Q: The target is an acyl carrier protein from Actinomycetes.

Target sequence: MTIADIIKDILVTKLYVESSPDEIALDDHFHRDLGVDSLGFVELRYQVEEKFGISVSDDDFNPENFMSIGTLVAYIEKAQTAAVPAVK

Starting minibinder sequence: SSRLVYHLLVLVRRFIMQALRDPRVKRLVKEAGEAVLAAASRGREALERAVEDLRRVLEEEVEPISEEVRRGRESVLRAIEDVLEELRQQ

Here is the predicted structure of the unmutated complex.
């Protein structure tokens, strides 16, 4: 599953957005288009940390990163690359 | 810490979405939860007041009419006490 597919699943199963996964697009805005409210963003932050194994700082929990599925995907990809482990 | 407040707000949202049925009660709890979120950036005193207001809403406006509501209400109240205890230790 892609990062976007996982985010769409979070939106439907944890945030209870009314759109079906097939109707949700990368450029849909969480608030404007999908109706995610302030408490919904708190849940979304929590789910992103759990599903992708990253830490979303208070500074990164901002409207630019959490604007749309596409911007959130870009943020997650960047956060995962920055956290590449050096494991033997 | 902010992790306890975010955990509280996750529980509040889940309680609203999963257990509460009355739109008036849902709105009251939602508004109190949003006030906690807004207060988290305004300082400890504002946060404590918002969390105490949320507790009062749960105690006064949320009747435990089913086991689901009772358990959800108790879970949120317990998380509230954890936040208040942490805030008051400073």
């Amino acid at each position: 599953m892609t990062i976007a597919d996982i985010i769409k699943d979070i939106l439907v199963t944890k945030l209870y957005v009314e759109s079906s996964p097939d109707e949700i697009a990368l450029d849909d805005h969480f608030h404007r288009d999908l109706g995610v409210d302030s408490l919904g963003f708190v849940e979304l932050r929590y789910q992103v940390e759990e599903k992708f194994g990253i830490s979303v700082s208070d500074d990164d929990f901002n409207p630019e990163n959490f604007m749309s599925i596409g911007t959130l995907v870009a943020y997650i990809e960047k956060a995962q690359t920055a956290a590449v482990p050096a494991v033997k | 810490s902010s992790r306890l407040v975010y955990h509280l707000l996750v529980l509040v949202r889940r309680f609203i979405m999963q257990a509460l049925r009355d739109p008036r009660v849902k709105r009251l709890v939602k508004e109190a939860g949003e006030a906690v979120l807004a207060a988290a950036s305004r300082g400890r005193e504002a946060l404590e007041r918002a969390v105490e207001d949320l507790r009062r809403v749960l105690e006064e406006e949320v009747e435990p009419i089913s086991e689901e509501v009772r358990r959800g209400r108790e879970s949120v109240l317990r998380a509230i006490e954890d936040v208040l205890e942490e805030l008051r230790q400073q």

A: All structures and binding effects here are predictions from computer-modelled interfaces, not measurements.

Q: What does p.Val83Ala do to the starting binder?

A: It is predicted to boost binding. Position 83, in the binder's fourth helix, makes no lasting contact with the target as either valine or alanine. Elsewhere, binder Leu9 stops touching target Leu39, so the contacts do not explain the gain. This mutant becomes the reference, the best design so far and the base for further substitutions.

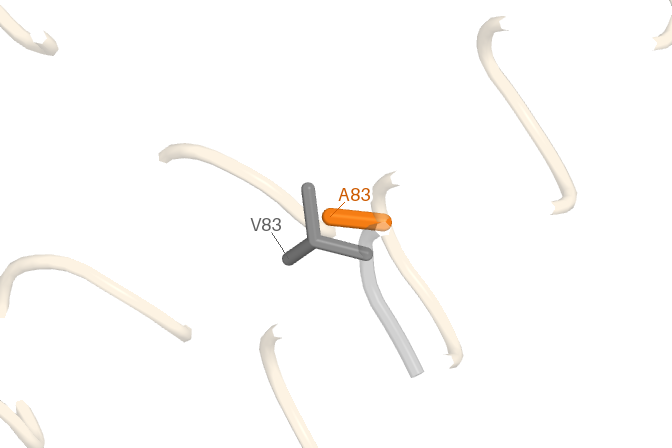
Close-up of p.Val83Ala, with no target residue near enough to draw; in the close-ups, old side chains are gray, new ones orange and target residues blue. Each close-up shows one of several predicted models, with close polar atoms joined by dashes; a bond that most other predictions lack is treated as absent in the text.

Q: How does p.Lys30Gln compare with that reference?

A: Predicted binding is about the same. Lys30, in the binder's second helix, forms a salt bridge with Asp37 in a target loop. Glutamine hydrogen-bonds to that aspartate instead and rests against target Leu39, while binder Gln18 gains a hydrogen bond to target Tyr16. A neutral polar partner for Asp37 seems an adequate replacement for a charged one. The reference keeps Lys30.

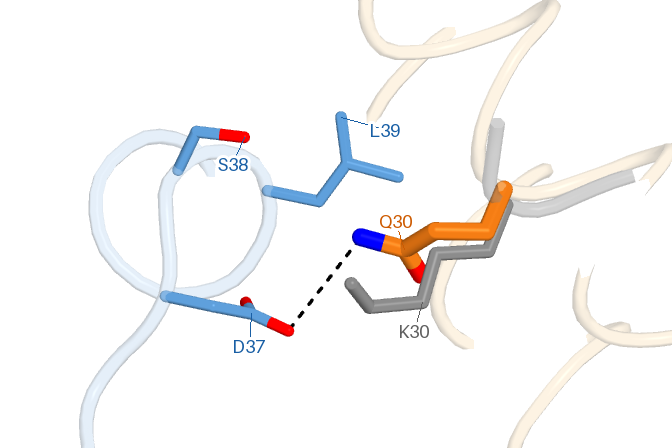
The p.Lys30Gln substitution with target Asp37, Ser38 and Leu39.

Q: What about p.Leu37Met, in the same binder helix?

A: This mutant is expected to be a weaker binder. Leucine and methionine both lie against target Ser38 and Val42, so no change of partners accounts for it. Possibly the more flexible methionine pays a higher price to settle on the same surface. Leu37 stays.

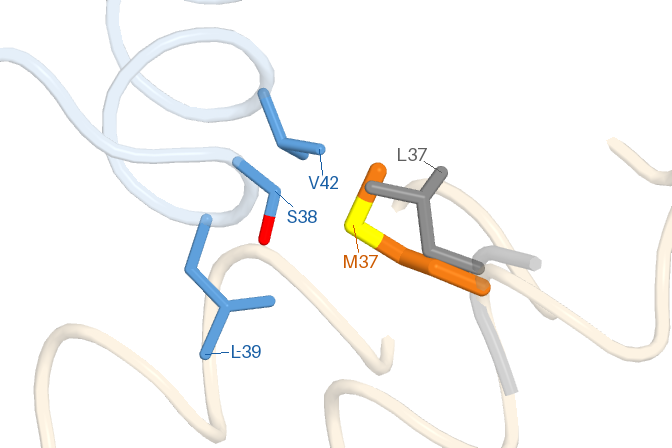
The p.Leu37Met substitution beside target Ser38, Leu39 and Val42.

Q: What happens with p.Arg13Tyr?

A: The mutant is predicted to bind more tightly. Arg13, in the binder's first helix, hydrogen-bonds to the backbone of target Lys14 and Leu15, and sits against Leu15, Leu39, Gly40 and Glu43. Tyrosine retains the bond to the Leu15 backbone and the packing with Leu39, Gly40 and Glu43. Binder Lys30 also settles against target Asp37.

Glycine has no side chain, so a flat, rigid ring may cover this patch better than a flexible arginine does. The reference now carries Ala83 and Tyr13.

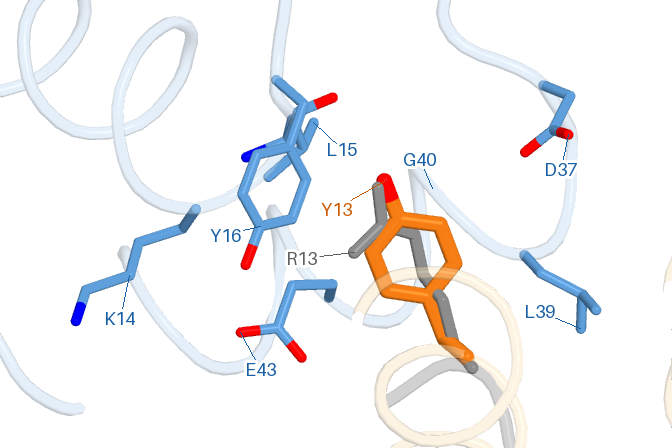
The p.Arg13Tyr substitution among target Lys14, Leu15, Tyr16, Asp37, Leu39, Gly40 and Glu43.

Q: And p.Glu34Thr?

A: The predicted effect is neutral. Glu34, in the binder's second helix, hydrogen-bonds to target Ser38 and leans on Leu39, but it also brings a negative charge close to target Asp37. The shorter threonine removes that charge and only grazes Ser38 and Leu39. Relief from repulsion may offset the lost contacts. The substitution is not carried forward.

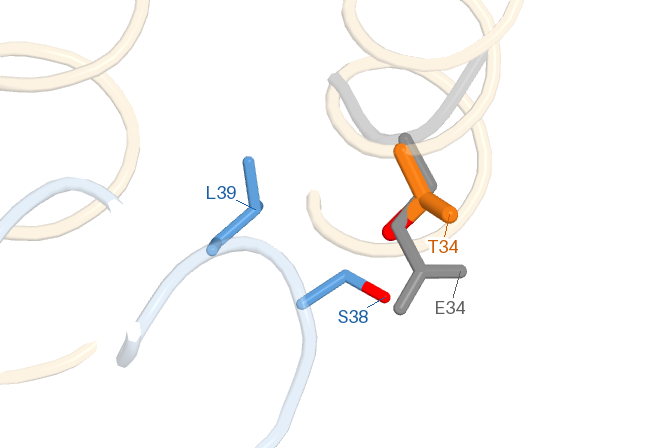
The p.Glu34Thr substitution next to target Ser38 and Leu39.

Q: How does the combination p.Leu28Lys/p.Ala35Arg/p.Leu37Phe fare?

A: It is expected to bind about as well as the reference. All three positions are in the binder's second helix, where 28 and 35 have no stable target contact before or after. Phe37 keeps leucine's contacts with target Ser38 and Val42 and extends to Phe61. Binder Ser1 gains a hydrogen bond to target Asp58, while binder Lys30 loses its packing against Asp37. This mutant alone cannot show whether each substitution is neutral or their effects cancel, and none is kept.

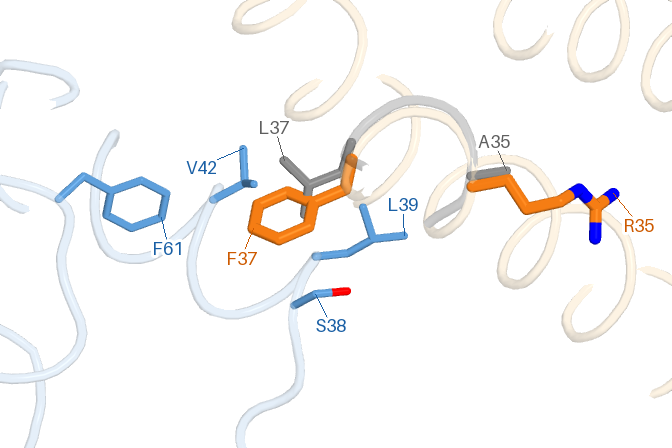
The p.Leu37Phe and p.Ala35Arg substitutions, with target Ser38, Leu39, Val42 and Phe61.

Q: What is the effect of p.Val10Lys?

A: It is predicted to diminish binding sharply. Val10, in the binder's first helix, rests against the ring of target Tyr46. Lysine still touches that residue, but binder Tyr6, a helical turn away, loses its hydrogen bonds to the target's Tyr46 backbone and Glu49. A long, charged side chain probably fits poorly where a compact, nonpolar one sits, and disturbs its neighbour as well. Val10 remains.

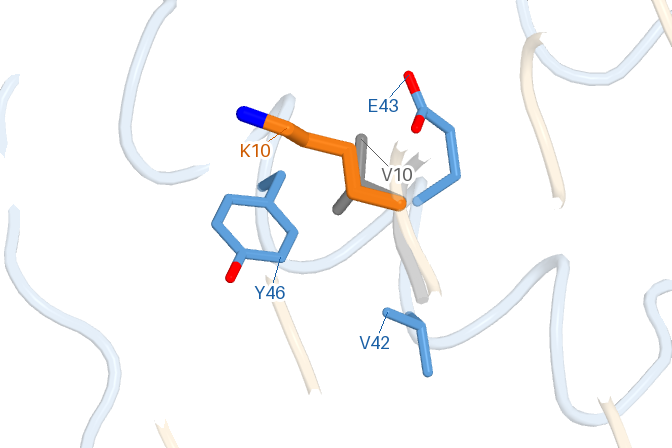
The p.Val10Lys substitution facing target Val42, Glu43 and Tyr46.

Q: What does p.Leu37Phe do on its own?

A: It leaves predicted binding essentially unchanged. The ring again adds target Phe61 to the contacts with Ser38 and Val42. Binder Leu9 now meets target Val42, while binder Lys30 again loses its packing against Asp37. The site appears to have room for an aromatic side chain, but the longer reach brings no net benefit. The reference keeps leucine.

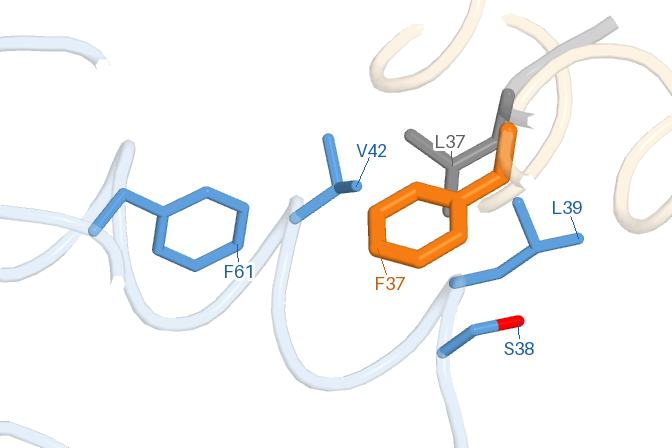
The p.Leu37Phe substitution alone, with target Ser38, Leu39, Val42 and Phe61.

Q: How about p.Tyr13Glu?

A: This is a much poorer predicted binder. The reference's Tyr13 covers target Leu39, Gly40 and Glu43 and hydrogen-bonds to the Leu15 backbone. With glutamate, the binder has no reliable modelled placement, so its contacts cannot be described. A plausible cause is that it trades the ring for a negative charge near the target's Glu43 and Asp37. Tyr13 is retained.

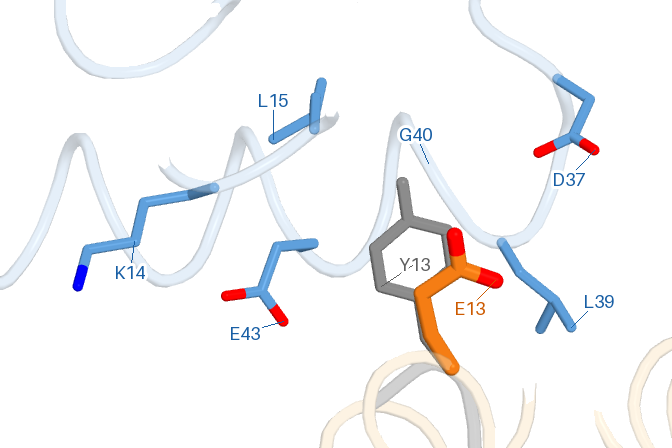
The p.Tyr13Glu substitution with target Lys14, Leu15, Asp37, Leu39, Gly40 and Glu43.

Q: What comes of p.Lys30Leu?

A: The predicted effect is negative. Leucine touches target Asp37 and Leu39 but cannot form lysine's salt bridge, and binder Glu34 loses contact with Leu39. Since glutamine is tolerated here, the likely problem is that leucine offers the aspartate neither a charge nor a hydrogen bond. Lys30 stays in the reference.

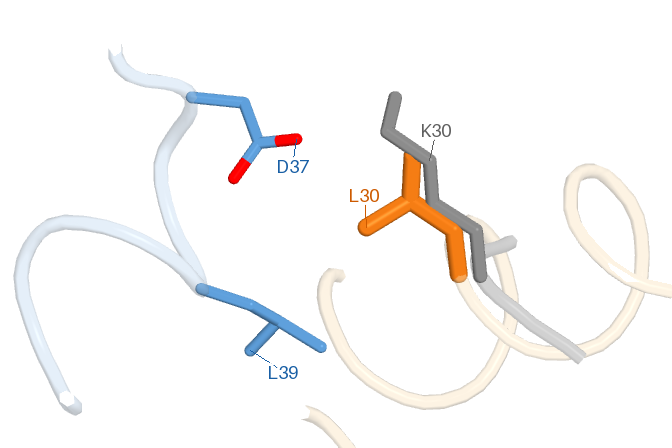
The p.Lys30Leu substitution beside target Asp37 and Leu39.

Q: And p.Gln18Trp?

A: The mutant is predicted to bind more weakly. In the reference, Gln18 in the binder's first helix hydrogen-bonds to Tyr16 in a target loop. Tryptophan makes no persistent target contact, and binder Lys30 no longer lies against target Asp37. The bulky ring apparently gives up a polar link without finding a surface to cover, so Gln18 is kept.

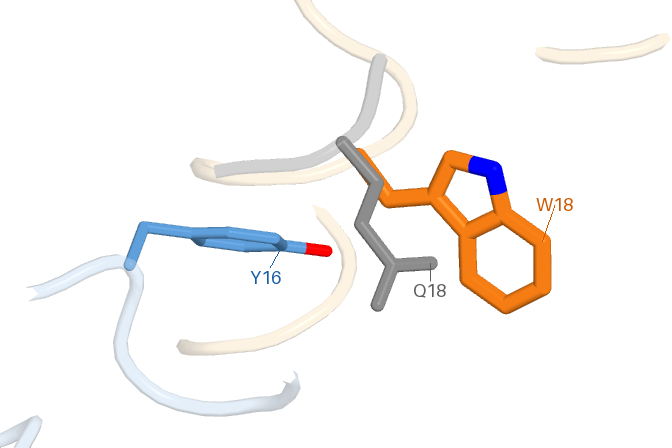
The p.Gln18Trp substitution near target Tyr16.

Q: What is the result of p.Tyr6Arg/p.Ile16Met/p.Leu37Gln?

A: Together they are predicted to diminish binding. Tyr6, in the binder's first helix, lies across target Val42, Arg45 and Tyr46, and hydrogen-bonds to the Tyr46 backbone and Glu49. Arginine keeps only the contact with Arg45, placing two positive charges together. Binder Gln37 merely brushes target Ser38, Val42 and Phe61, where leucine sits firmly on the first two.

In return, binder Met16 rests on target Leu39, which isoleucine hardly reaches, and binder Ser1 hydrogen-bonds to target Asp58. The losses at 6 and 37 are plausible causes, but the blame cannot be divided. The reference is unchanged.

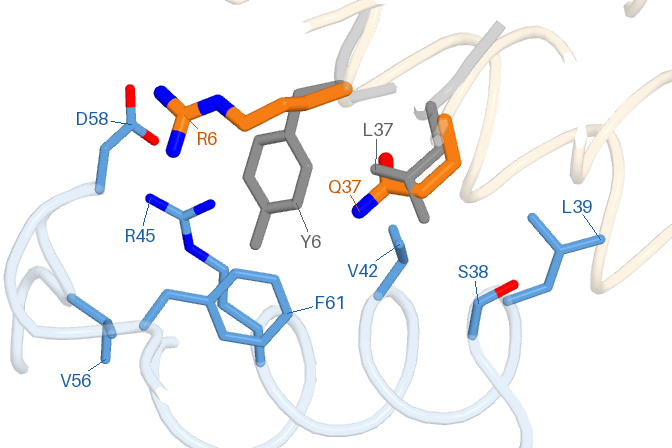
The p.Tyr6Arg and p.Leu37Gln substitutions, with target Ser38, Leu39, Val42, Arg45, Val56, Asp58 and Phe61.

Q: What about p.Leu4Ala/p.His7Leu/p.Glu52Arg?

A: This mutant is expected to be a stronger binder. Position 4 in the binder's first helix and position 52 in its third have no regular target contact before or after. His7 has none either, but Leu7 settles against target Tyr46, which binder Tyr6 and Val10 also touch. More nonpolar cover for that ring is a reasonable explanation, although no substitution is isolated and the credit belongs to the set. All three join Ala83 and Tyr13 in the reference.

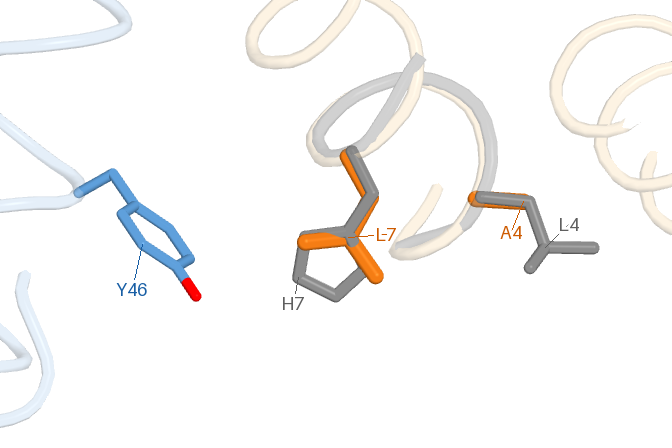
The p.His7Leu and p.Leu4Ala substitutions, with target Tyr46.

Q: How does p.Gln18Glu compare with this reference?

A: There is no appreciable change in predicted binding. Glutamate is close to glutamine in size, preserves the hydrogen bond to target Tyr16, and also nestles against that residue. Taken with the tryptophan mutant, this suggests that the bond matters more here than whether the side chain is neutral or acidic. The reference keeps Gln18.

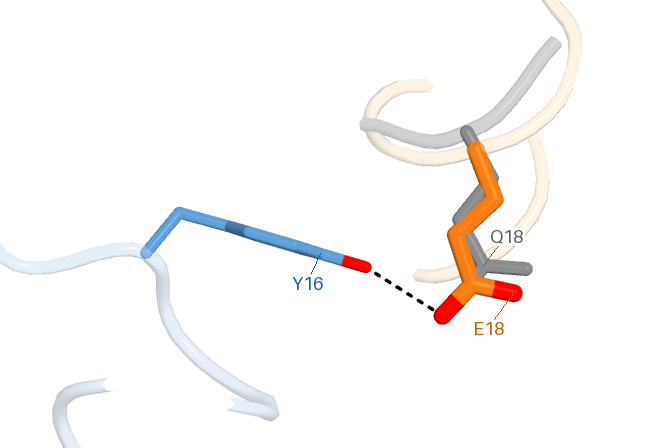
The p.Gln18Glu substitution beside target Tyr16.

Q: What happens with p.Leu7His/p.Tyr13His/p.Ala35Arg?

A: The result is a poorer predicted binder. Restoring binder His7 removes that position's contact with target Tyr46. Binder His13 touches target Leu39 and Glu43 and hydrogen-bonds to the latter, but the smaller ring loses tyrosine's contact with Gly40. Binder position 35 still has no settled target partner, and binder Glu34 comes away from Leu39. Reduced packing at 7 and 13 could explain the decline, though their shares are unknown. None of these substitutions is adopted.

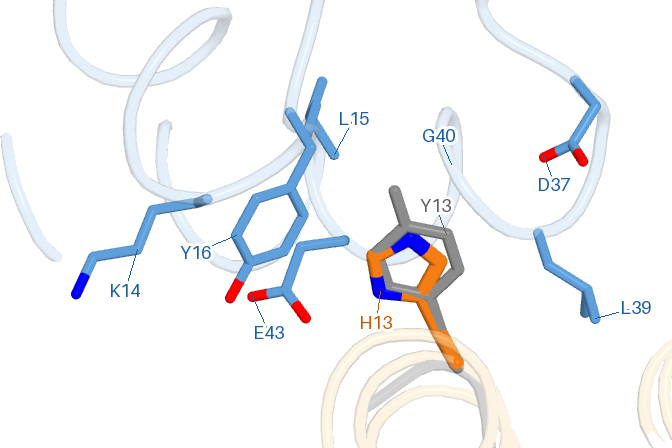
The p.Tyr13His substitution among target Lys14, Leu15, Tyr16, Asp37, Leu39, Gly40 and Glu43.

Q: And p.Tyr13Asp/p.Met17Val/p.Glu34Leu?

A: This mutant is predicted to bind far more weakly. In the reference, binder Tyr13 covers target Leu39, Gly40 and Glu43, binder Met17 rests on target Tyr16, and binder Glu34 touches Leu39 near Asp37. The mutant has no dependable modelled arrangement from which to read new contacts. Its behaviour resembles that of p.Tyr13Glu, making the acid at 13 a suspect, but the other two substitutions may contribute. The reference stands.

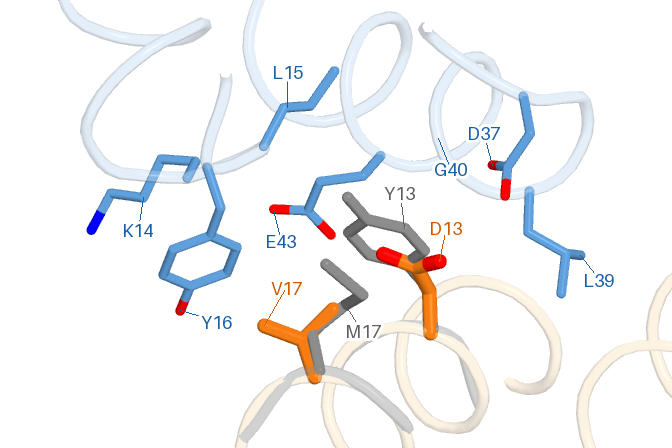
The p.Tyr13Asp and p.Met17Val substitutions, laid onto the reference's pose, with target Lys14, Leu15, Tyr16, Asp37, Leu39, Gly40 and Glu43.

Q: Which design is best overall?

A: It is the reference carrying p.Leu4Ala/p.His7Leu/p.Arg13Tyr/p.Glu52Arg/p.Val83Ala. It is predicted to bind much more tightly than the starting design, and its interface is modelled with confidence.

Final sequence: SSRAVYLLLVLVYRFIMQALRDPRVKRLVKEAGEAVLAAASRGREALERAVRDLRRVLEEEVEPISEEVRRGRESVLRAIEDALEELRQQ

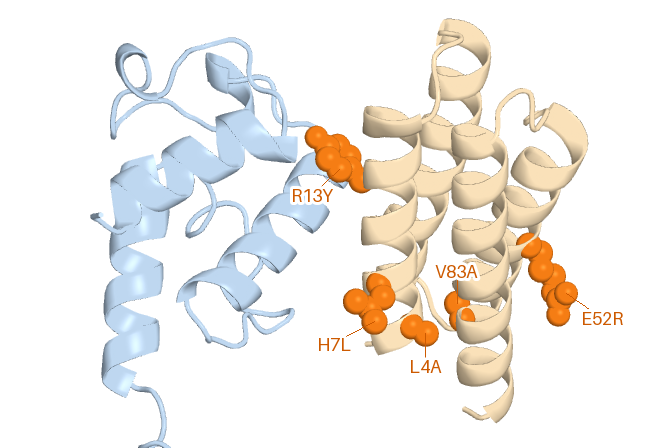
The whole final complex, with the target pale blue, the binder pale orange and the side chains that differ from the start as orange spheres.

Q: What does this target want from a binder?

A: The predictions favor close packing along the target helix running from Ser38 to Glu49, supplied mainly by the binder's first helix. Tyrosine at binder position 13 covers target Leu39, Gly40 and Glu43, with binder Arg14 forming a salt bridge to Glu43. Around target Tyr46, they favor a compact, nonpolar valine at 10 and a tyrosine at 6 that can both pack and hydrogen-bond. Leucine at 7 probably helps too, though it appears only as part of a set.

At target Tyr16, binder Met17 provides packing, and position 18 suits a hydrogen-bonding glutamine or glutamate. In the binder's second helix, position 30 suits lysine or glutamine as a partner for target Asp37, and position 37 suits leucine or phenylalanine against target Ser38 and Val42.

The predictions weigh most heavily against an acid at binder position 13 and lysine at 10. They also disfavor leucine at 30, tryptophan at 18, methionine at 37 and, less certainly, arginine at 6 beside target Arg45.